# Reading a minibinder interface, mutant by mutant

The target is a ParB/Sulfiredoxin domain-containing protein from Kitasatospora.

Target sequence: MTIGMITLSEVLDFRAGDADAYDRCSGCGKLARIRVASNSVWCCGSRAYARISTVRDVLEIKRDDSHYADLMDSIRHHGIGLPILIYGREVHNGHHRIAAAFDLGLEEIPWTNDSSIGWEEDWPDDSVLDCGA

Starting binder: SKEIYGRALAAFYRFRDGYDANFEVRQLSPRNYVASATLVNPEEERPVLVYFRPEGDELLVLMIRYQ

Structure prediction before any mutation:
Amino acid sequence: MTIGMITLSEVLDFRAGDADAYDRCSGCGKLARIRVASNSVWCCGSRAYARISTVRDVLEIKRDDSHYADLMDSIRHHGIGLPILIYGREVHNGHHRIAAAFDLGLEEIPWTNDSSIGWEEDWPDDSVLDCGA
Amino acid sequence: SKEIYGRALAAFYRFRDGYDANFEVRQLSPRNYVASATLVNPEEERPVLVYFRPEGDELLVLMIRYQ
């Protein structure tokens, strides 16, 4: 099920599978969740944004998730139990685990291409929707 | 309404990436929804789930999952 270990330096340059949920605001430079609407106001009143694509790009907003501190504590005590999900050069699940691994100074993270495994650490209903990947 | 949400998401994907989509929307909780569609353009068909939360006249995208 786990295929092996991948270095964080390599995976950070992979495409983030959930990158389409976010834009980088040109006004403040922060990443923000996309707001689909009849108008184009996104973040801080700015109408200008830049699209993002990589795992590196999404790390900052994963750290803002309400469950991130608990994930950091879990990984600190138990390591990373579930592998991240990769197809090709795209991470489909596990972006929070990558962020936590990076913040903890780990060099490698376990990965798989078996989609039945990567979603087993899904959060409760509302927190799954907050944490997503 | 769910039909309005589906149309907004379809317009979003058409505007940004040129996909046609017919979203079917289901409510998961008092505030949270999921929309499913196959995104279609001349080169591909791409099944997608979009999790979102209505806030005023906007839809806040919470997560996108491609199949």
């Amino acid at each position: 099920m786990t295929i092996g270990m991948i270095t964080l330096s390599e995976v950070l340059d992979f495409r983030a599978g959930d990158a389409d949920a976010y834009d980088r605001c040109s006004g403040c430079g922060k990443l923000a969740r996309i707001r689909v609407a009849s108008n184009s106001v996104w973040c801080c009143g700015s109408r200008a944004y830049a699209r993002i694509s990589t795992v590196r790009d999404v790390l900052e907003i994963k750290r803002d998730d309400s469950h991130y501190a608990d994930l950091m504590d879990s990984i600190r005590h138990h390591g990373i139990g579930l592998p991240i999900l990769i197809y090709g050069r795209e991470v489909h699940n596990g972006h929070h685990r990558i962020a936590a691994a990076f913040d903890l100074g780990l060099e490698e993270i376990p990965w798989t291409n078996d989609s039945s495994i990567g979603w087993e650490e899904d959060w409760p209903d509302d927190s799954v929707l907050d944490c997503g990947a | 309404s769910k039909e309005i949400y589906g149309r907004a998401l379809a317009a979003f994907y058409r505007f940004r990436d040129g996909y046609d989509a017919n979203f079917e929307v289901r409510q998961l909780s008092p505030r949270n929804y999921v929309a499913s569609a196959t995104l279609v353009n001349p080169e591909e068909e791409r099944p997608v789930l979009v999790y979102f939360r209505p806030e005023g006249d906007e839809l806040l995208v919470l997560m996108i999952r491609y199949q």

All structures and outcomes here are computed predictions, and none comes from a laboratory measurement.

## The binder's helix and neighbouring strand

Q: The binder's Leu9, in its helix, and Leu59, in its fourth strand, both rest against target Val36, with which Leu59 also shares a backbone hydrogen bond. Will alanine in place of Leu9 and threonine in place of Leu59 let the binder engage the target more strongly?

A: No, predicted binding is weaker. Thr59 keeps the backbone bond, but neither new side chain packs against Val36. The pose shifts, and binder Phe12 leaves target Ile34 and Val36, suggesting that this patch needs substantial hydrophobic cover. Only improvements carry forward, so the start remains the running best.

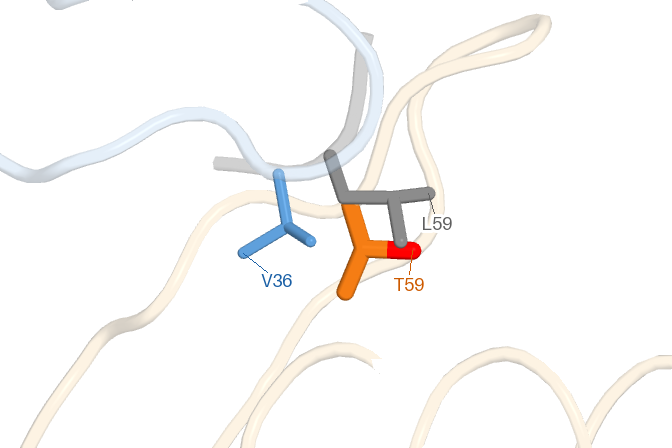
Threonine in place of Leu59 is shown with target Val36, with the old side chain gray, the new one orange and the target residue blue. Throughout, dashed lines are the polar contacts of just the one model drawn; the text counts only contacts that most of the models share.

Q: Binder Leu9 touches target Val36, and binder Arg65 lies against target Trp119. Is it correct to say that a mutant with histidine in place of Leu9 and isoleucine in place of Arg65 outperforms the running best?

A: No, it is predicted to underperform. In a shifted pose, His9 has no lasting partner and Ile65 meets target His92 instead. Binder Arg16 also loses its salt bridge to target Asp23. Giving up either original packing contact could be responsible.

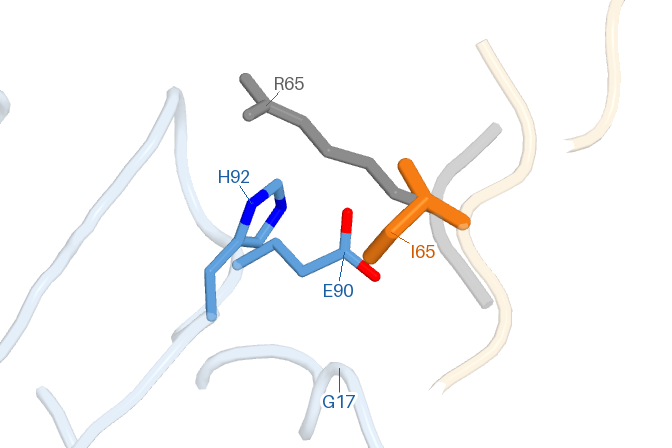
Isoleucine in place of Arg65 appears with target Gly17, Glu90 and His92, the old binder overlaid on the new pose.

Q: Binder Asp17 pairs with target Arg51 near target Asp20, while binder Glu58 forms a salt bridge with target Arg35 and touches Ala37. If the running best acquires tyrosine in place of Asp17 and arginine in place of Glu58, which way does binding move?

A: Downward, by prediction. Tyr17 packs against target Asp20 and Arg51, but both salt bridges disappear. Arg58 now sets a positive charge beside target Arg35, a likely source of repulsion.

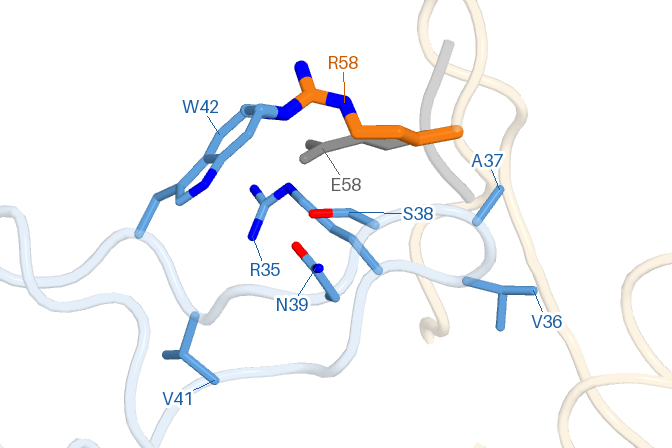
Arginine in place of Glu58 is drawn with target residues including Arg35, Val36 and Ala37.

## Along the binder's fourth strand

Q: Binder Val61 contacts target Ala21 and Ile34 and makes backbone hydrogen bonds to Arg33 and Ile34. Binder Arg65 touches target Trp119. Will phenylalanine in place of both Val61 and Arg65 strengthen binding?

A: No, the modelled binding weakens. Phe61 keeps those contacts and reaches target Val36, and Phe65 still meets Trp119. However, the pose moves, and binder Tyr66 loses its hydrogen bond to target Asp20. One or both rings may be too bulky for the original fit.

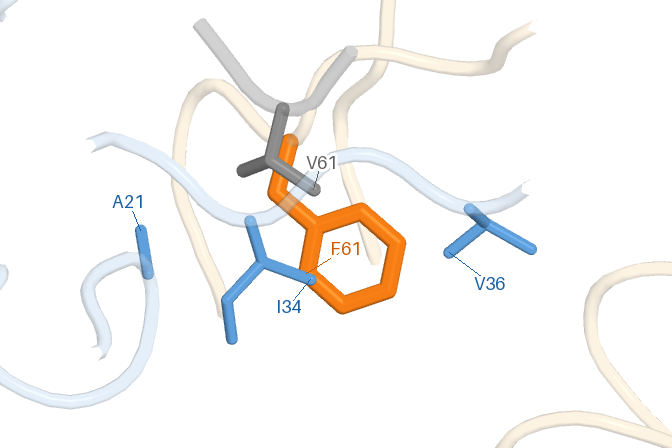
Phenylalanine in place of Val61 is shown with target Ala21, Ile34 and Val36.

Q: Binder Asp17 sits near target Arg51 and Asp20, and binder Met63 only grazes target Arg33. Is it correct that asparagine in place of Asp17, with isoleucine in place of Met63, outperforms the running best?

A: No, predicted performance is on par, and neither mutation is kept. Asn17 has little contact, while Ile63 settles against target Pro124 and Leu129. Neutralizing position 17 removes both an attraction and a repulsion, which may roughly cancel.

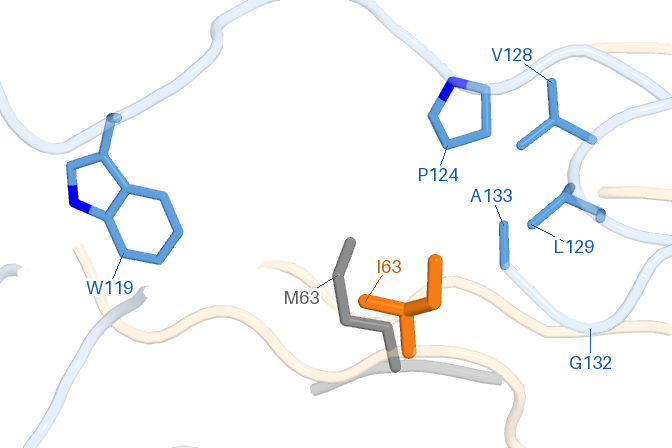
Isoleucine in place of Met63 appears with target residues including Trp119, Pro124 and Leu129.

## Around the target's charged side chains

Q: Binder Arg16 forms a salt bridge with target Asp23 and lies along Arg51, whereas binder Asp57, in a loop, just brushes target Val36 and Ala37. With glutamate in place of both Arg16 and Asp57, which way would binding move?

A: Sharply downward, the prediction says, with no reliable placement of the binder. Reversing the charge that faces target Asp23 seems a likelier cause than lengthening a peripheral acid.

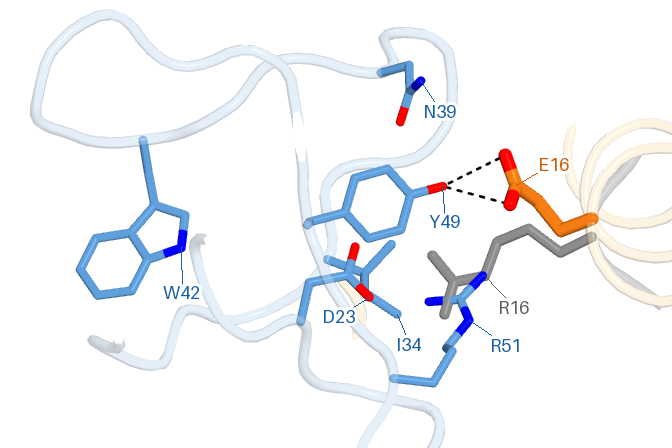
Glutamate in place of Arg16 is drawn with target residues including Asp23, Tyr49 and Arg51.

Q: Binder Leu62 touches target Leu129 and makes a backbone hydrogen bond to Arg33, while binder Arg65 meets target Trp119. Will aspartate in place of Leu62 and methionine in place of Arg65 give a stronger grip?

A: No, the expected grip is far weaker, and the complex is too uncertain to assign contacts. Aspartate may be costly beside a hydrophobic leucine and generally suits strands poorly, though methionine could contribute too.

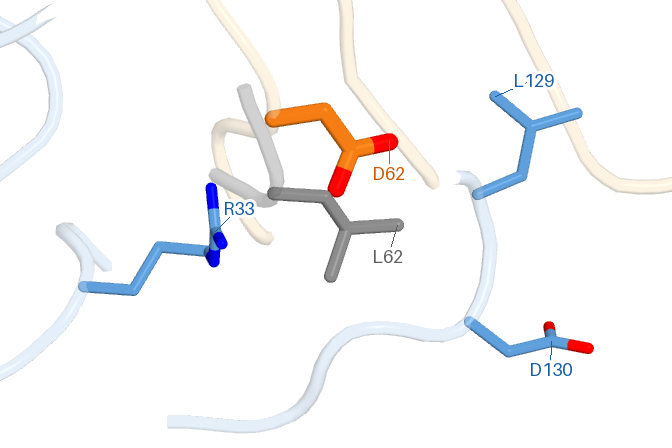
Aspartate in place of Leu62 is shown with target Arg33, Leu129 and Asp130.

Q: Binder Arg16 pairs with target Asp23, and binder Leu60 lies against target Arg33 and Arg35. Is it correct that tryptophan in place of both Arg16 and Leu60 beats the running best?

A: No, it is predicted to fall far behind, and no dependable pose emerges. Tryptophan cannot supply the salt bridge, and its large ring may crowd either site.

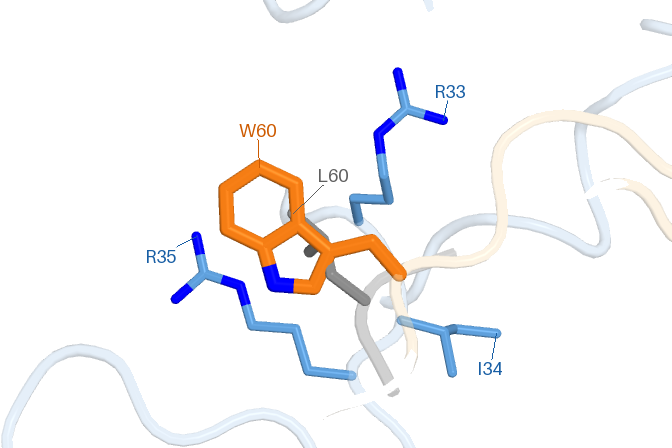
Tryptophan in place of Leu60 appears with target Arg33, Ile34 and Arg35.

## The surfaces around target Val36 and Trp119

Q: Binder Phe15 has no consistent target contact, while binder Leu59 packs against target Val36 and bonds to its backbone. Suppose the running best takes isoleucine in place of both Phe15 and Leu59: where does binding go?

A: Downward, in the model. Ile15 reaches target Asp20, but Ile59 retains only the backbone bond. Threonine loses the same packing, so side chains that branch close to the backbone may fit position 59 poorly.

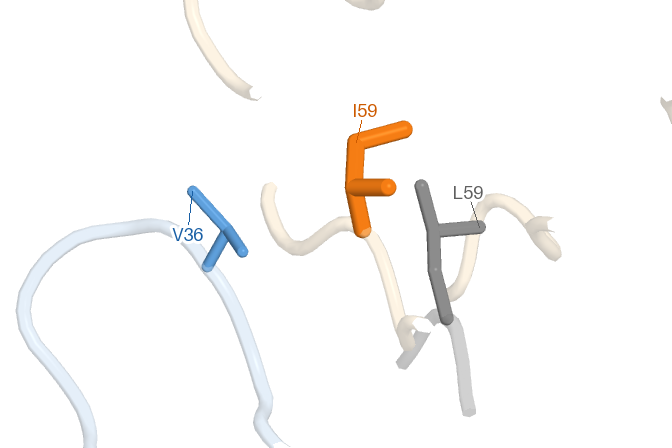
Isoleucine in place of Leu59 is drawn with target Val36.

Q: Binder Ser29 hydrogen-bonds to target Asp126, and binder Arg65 rests on target Trp119. Will leucine in place of Ser29 and phenylalanine in place of Arg65 engage the target more strongly?

A: No, less strongly by prediction. Leu29 finds no stable partner, although Phe65 stays on Trp119. The binder shifts, its Leu62 trading target Leu129 for Val128 and its Ile64 leaving target Ala21. The missing hydrogen bond or the new ring could underlie the decline.

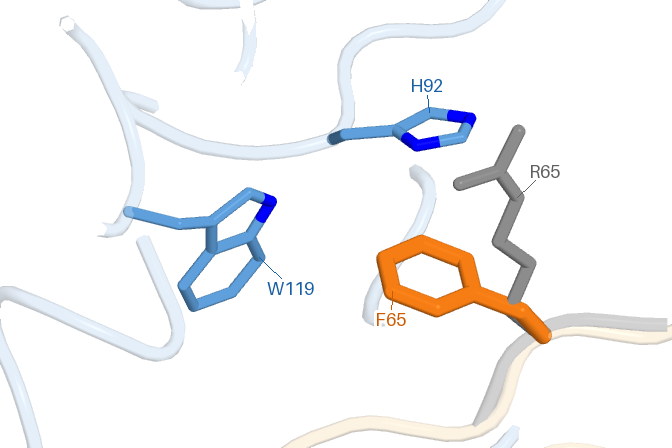
Phenylalanine in place of Arg65 appears with target His92 and Trp119, the old binder overlaid on the new pose.

Q: Binder Val61 nestles against target Ala21 and Ile34, and binder Met63 hardly reaches target Arg33. Is it correct that isoleucine in place of Val61, with glutamate in place of Met63, outperforms the running best?

A: Yes, by a large predicted margin, and this mutant becomes the running best. Ile61 keeps valine's packing and backbone bonds and adds target Val36. Glu63 only skims Arg33, and binder Asn32 and Leu62 lose their packing with target Leu129. Phe61 also reaches Val36, but in a shifted pose, so isoleucine may fill the space without crowding it. Its effect cannot be separated from that of Glu63.

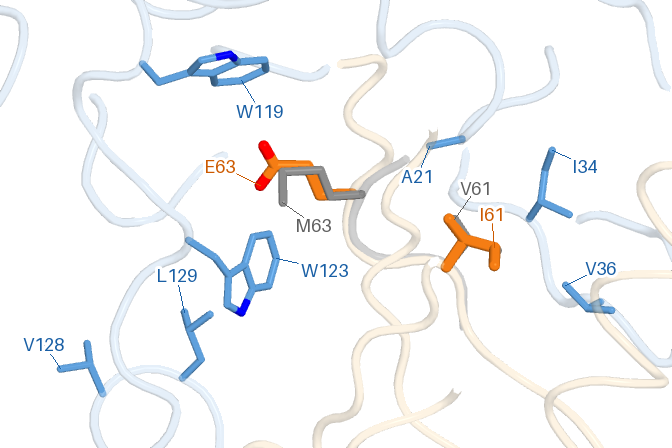
Isoleucine in place of Val61 and glutamate in place of Met63 are shown with target residues including Ala21, Ile34, Val36 and Leu129.

## Across the binder's sheet

Q: Binder Glu44 has no lasting target partner, while binder Leu60 lies along target Arg33 and Arg35. Given arginine in place of Glu44 and glutamate in place of Leu60, which direction would binding take?

A: Steeply downward, as computed. The pose shifts, and Arg44 forms a salt bridge with target Glu90 while approaching the like-charged target Arg15. Glu60 touches Arg33 but loses Arg35, forming a salt bridge with neither. Leucine probably suits the hydrocarbon stems of these arginines, so nearby positive charge need not call for an acid.

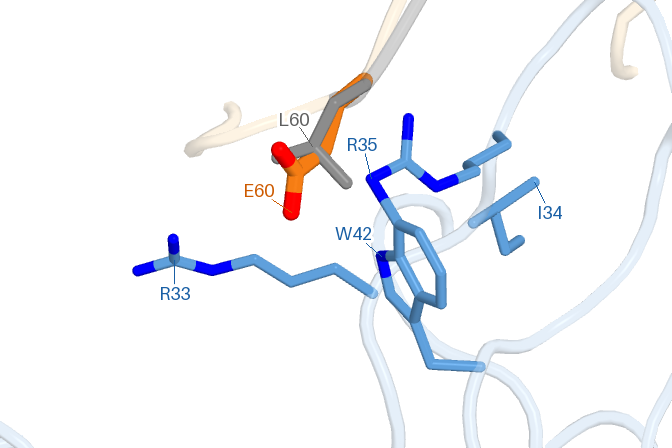
Glutamate in place of Leu60 is drawn with target Arg33, Ile34, Arg35 and Trp42.

Q: Binder Arg65 contacts target Trp119, and the binder's terminal Gln67 lightly brushes target Tyr87, His92 and Trp119. Will lysine in place of Arg65 and arginine in place of Gln67 tighten binding?

A: No, it is expected to loosen. Both new residues touch Trp119, Lys65 adds target Trp123, and further contacts appear elsewhere. These gains do not explain the decline.

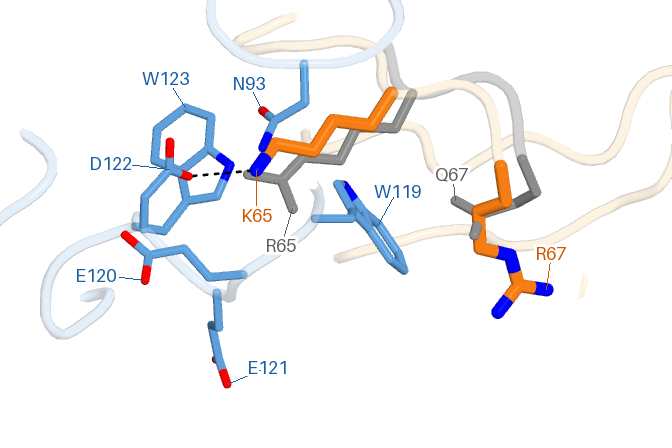
Lysine in place of Arg65 and arginine in place of Gln67 appear with target residues including Trp119 and Trp123.

## Helix and sheet around target Arg33 to Val36

Q: Binder Phe12 covers target Ile34 and Val36, and binder Glu55 forms a salt bridge with target Arg35. Is it correct that leucine in place of Phe12, with tryptophan in place of Glu55, surpasses the running best?

A: No, predicted binding is far poorer, with no trustworthy pose. Reduced hydrophobic cover and the loss of a charge pair are both plausible causes.

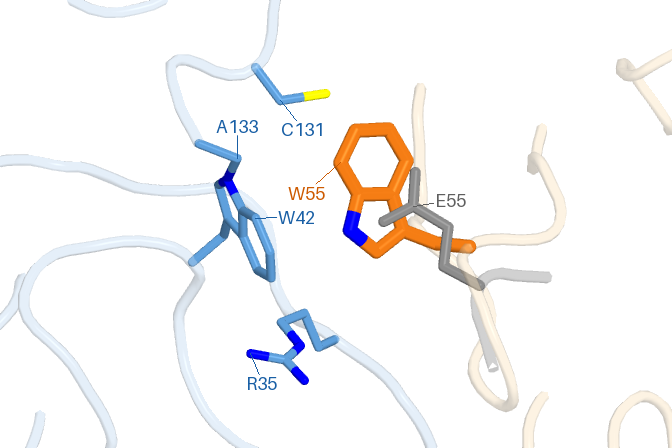
Tryptophan in place of Glu55 is shown with target Arg35, Trp42, Cys131 and Ala133.

Q: Binder Phe12 sits on target Ile34 and Val36, and binder Arg65 on target Trp119. If the running best acquires tyrosine in place of Phe12 and leucine in place of Arg65, which way does binding move?

A: Far downward, by prediction, and the binder's position becomes uncertain. Tyrosine's hydroxyl may be unwelcome on a nonpolar patch, but every earlier mutant lacking Arg65 also declines, so either mutation could be at fault.

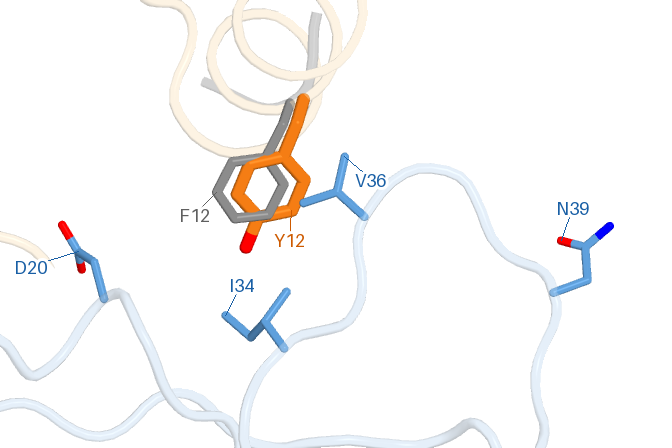
Tyrosine in place of Phe12 is drawn with target Asp20, Ile34, Val36 and Asn39.

Q: Binder Glu44 makes no persistent contact, and binder Leu62 has a backbone hydrogen bond to target Arg33. Will arginine in place of Glu44 and valine in place of Leu62 let the binder engage more strongly?

A: Yes, predicted binding is stronger, and both mutations join the running best. Arg44 has no steady partner, and Val62 only grazes target Arg33 and Leu129. Elsewhere, binder Tyr13 gains target Asp20, and binder Phe15 and Arg16 gain target Asn39. Meanwhile, binder Glu58 loses its salt bridge to target Arg35, and binder Ile61 loses its packing and backbone bond with target Ile34. Valine's preference for strands might help indirectly, but the contacts establish no clear cause.

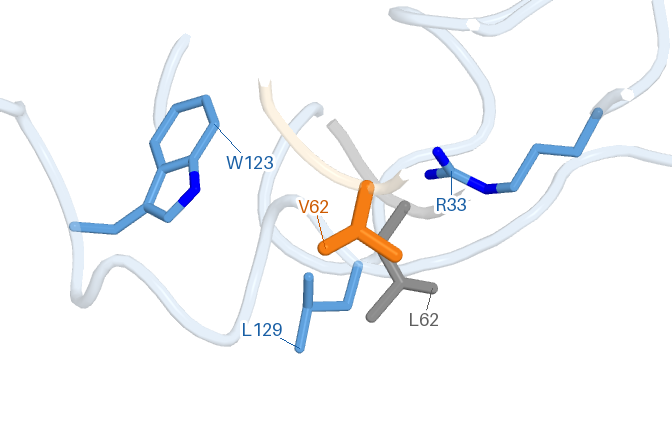
Valine in place of Leu62 appears with target Arg33, Trp123 and Leu129.

Q: Binder Arg16 now engages target Asp23, Asn39 and Arg51, while binder Ile64 rests against target Asp18 and Asp20. Is it correct that asparagine in place of Arg16, with alanine in place of Ile64, outperforms the running best?

A: No, it is predicted to underperform greatly and cannot be placed reliably. Asparagine lacks arginine's reach and charge, and alanine offers little packing surface, so both sites probably suffer.

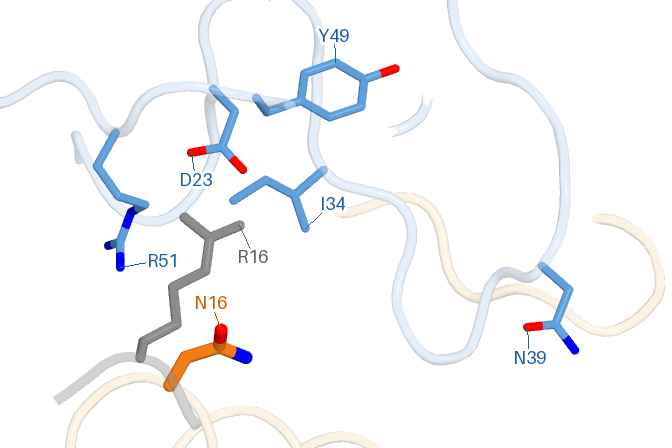
Asparagine in place of Arg16 is shown with target residues including Asp23, Asn39 and Arg51.

## The whole interface

The best design overall carries arginine in place of Glu44, isoleucine in place of Val61, valine in place of Leu62 and glutamate in place of Met63. It is predicted to bind far better than the start, with a confidently modelled interface.

Final binder: SKEIYGRALAAFYRFRDGYDANFEVRQLSPRNYVASATLVNPERERPVLVYFRPEGDELLIVEIRYQ

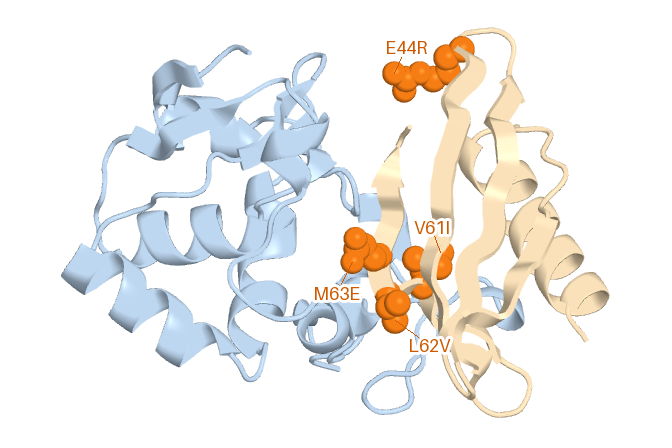
The final complex shows the target in pale blue and the binder in pale orange, with side chains that differ from the start as orange spheres.

Because the mutations come in pairs, preferences at single positions remain inferences. The predictions favor hydrophobic cover around target Val36 from binder Leu9, Phe12, Leu59 and Ile61, with a backbone hydrogen bond at position 59. Beside this cluster, they favor binder Leu60 along target Arg33 and Arg35, and binder Glu58, which finally hydrogen-bonds to the target backbone from Val36 to Ser38.

On the binder's helix, they favor a long, positive Arg16 facing target Asp23, supported by Tyr13 on target Asp20 and Phe15 on target Asn39. Toward the binder's end, they favor Ile64 against target Asp18 and Asp20, and Arg65 against target Trp119. Binder Tyr66 also meets target Gly17 and His92, and binder Arg46 pairs with target Glu90.

The predictions argue against small or polar residues at binder positions 9 and 59, isoleucine at 59, positive charge at 58, acids at 60 or 62, and large rings at 60 or 61. Every mutant that replaces binder Phe12, Arg16 or Arg65 is predicted to bind less well, even when the replacement is chemically similar.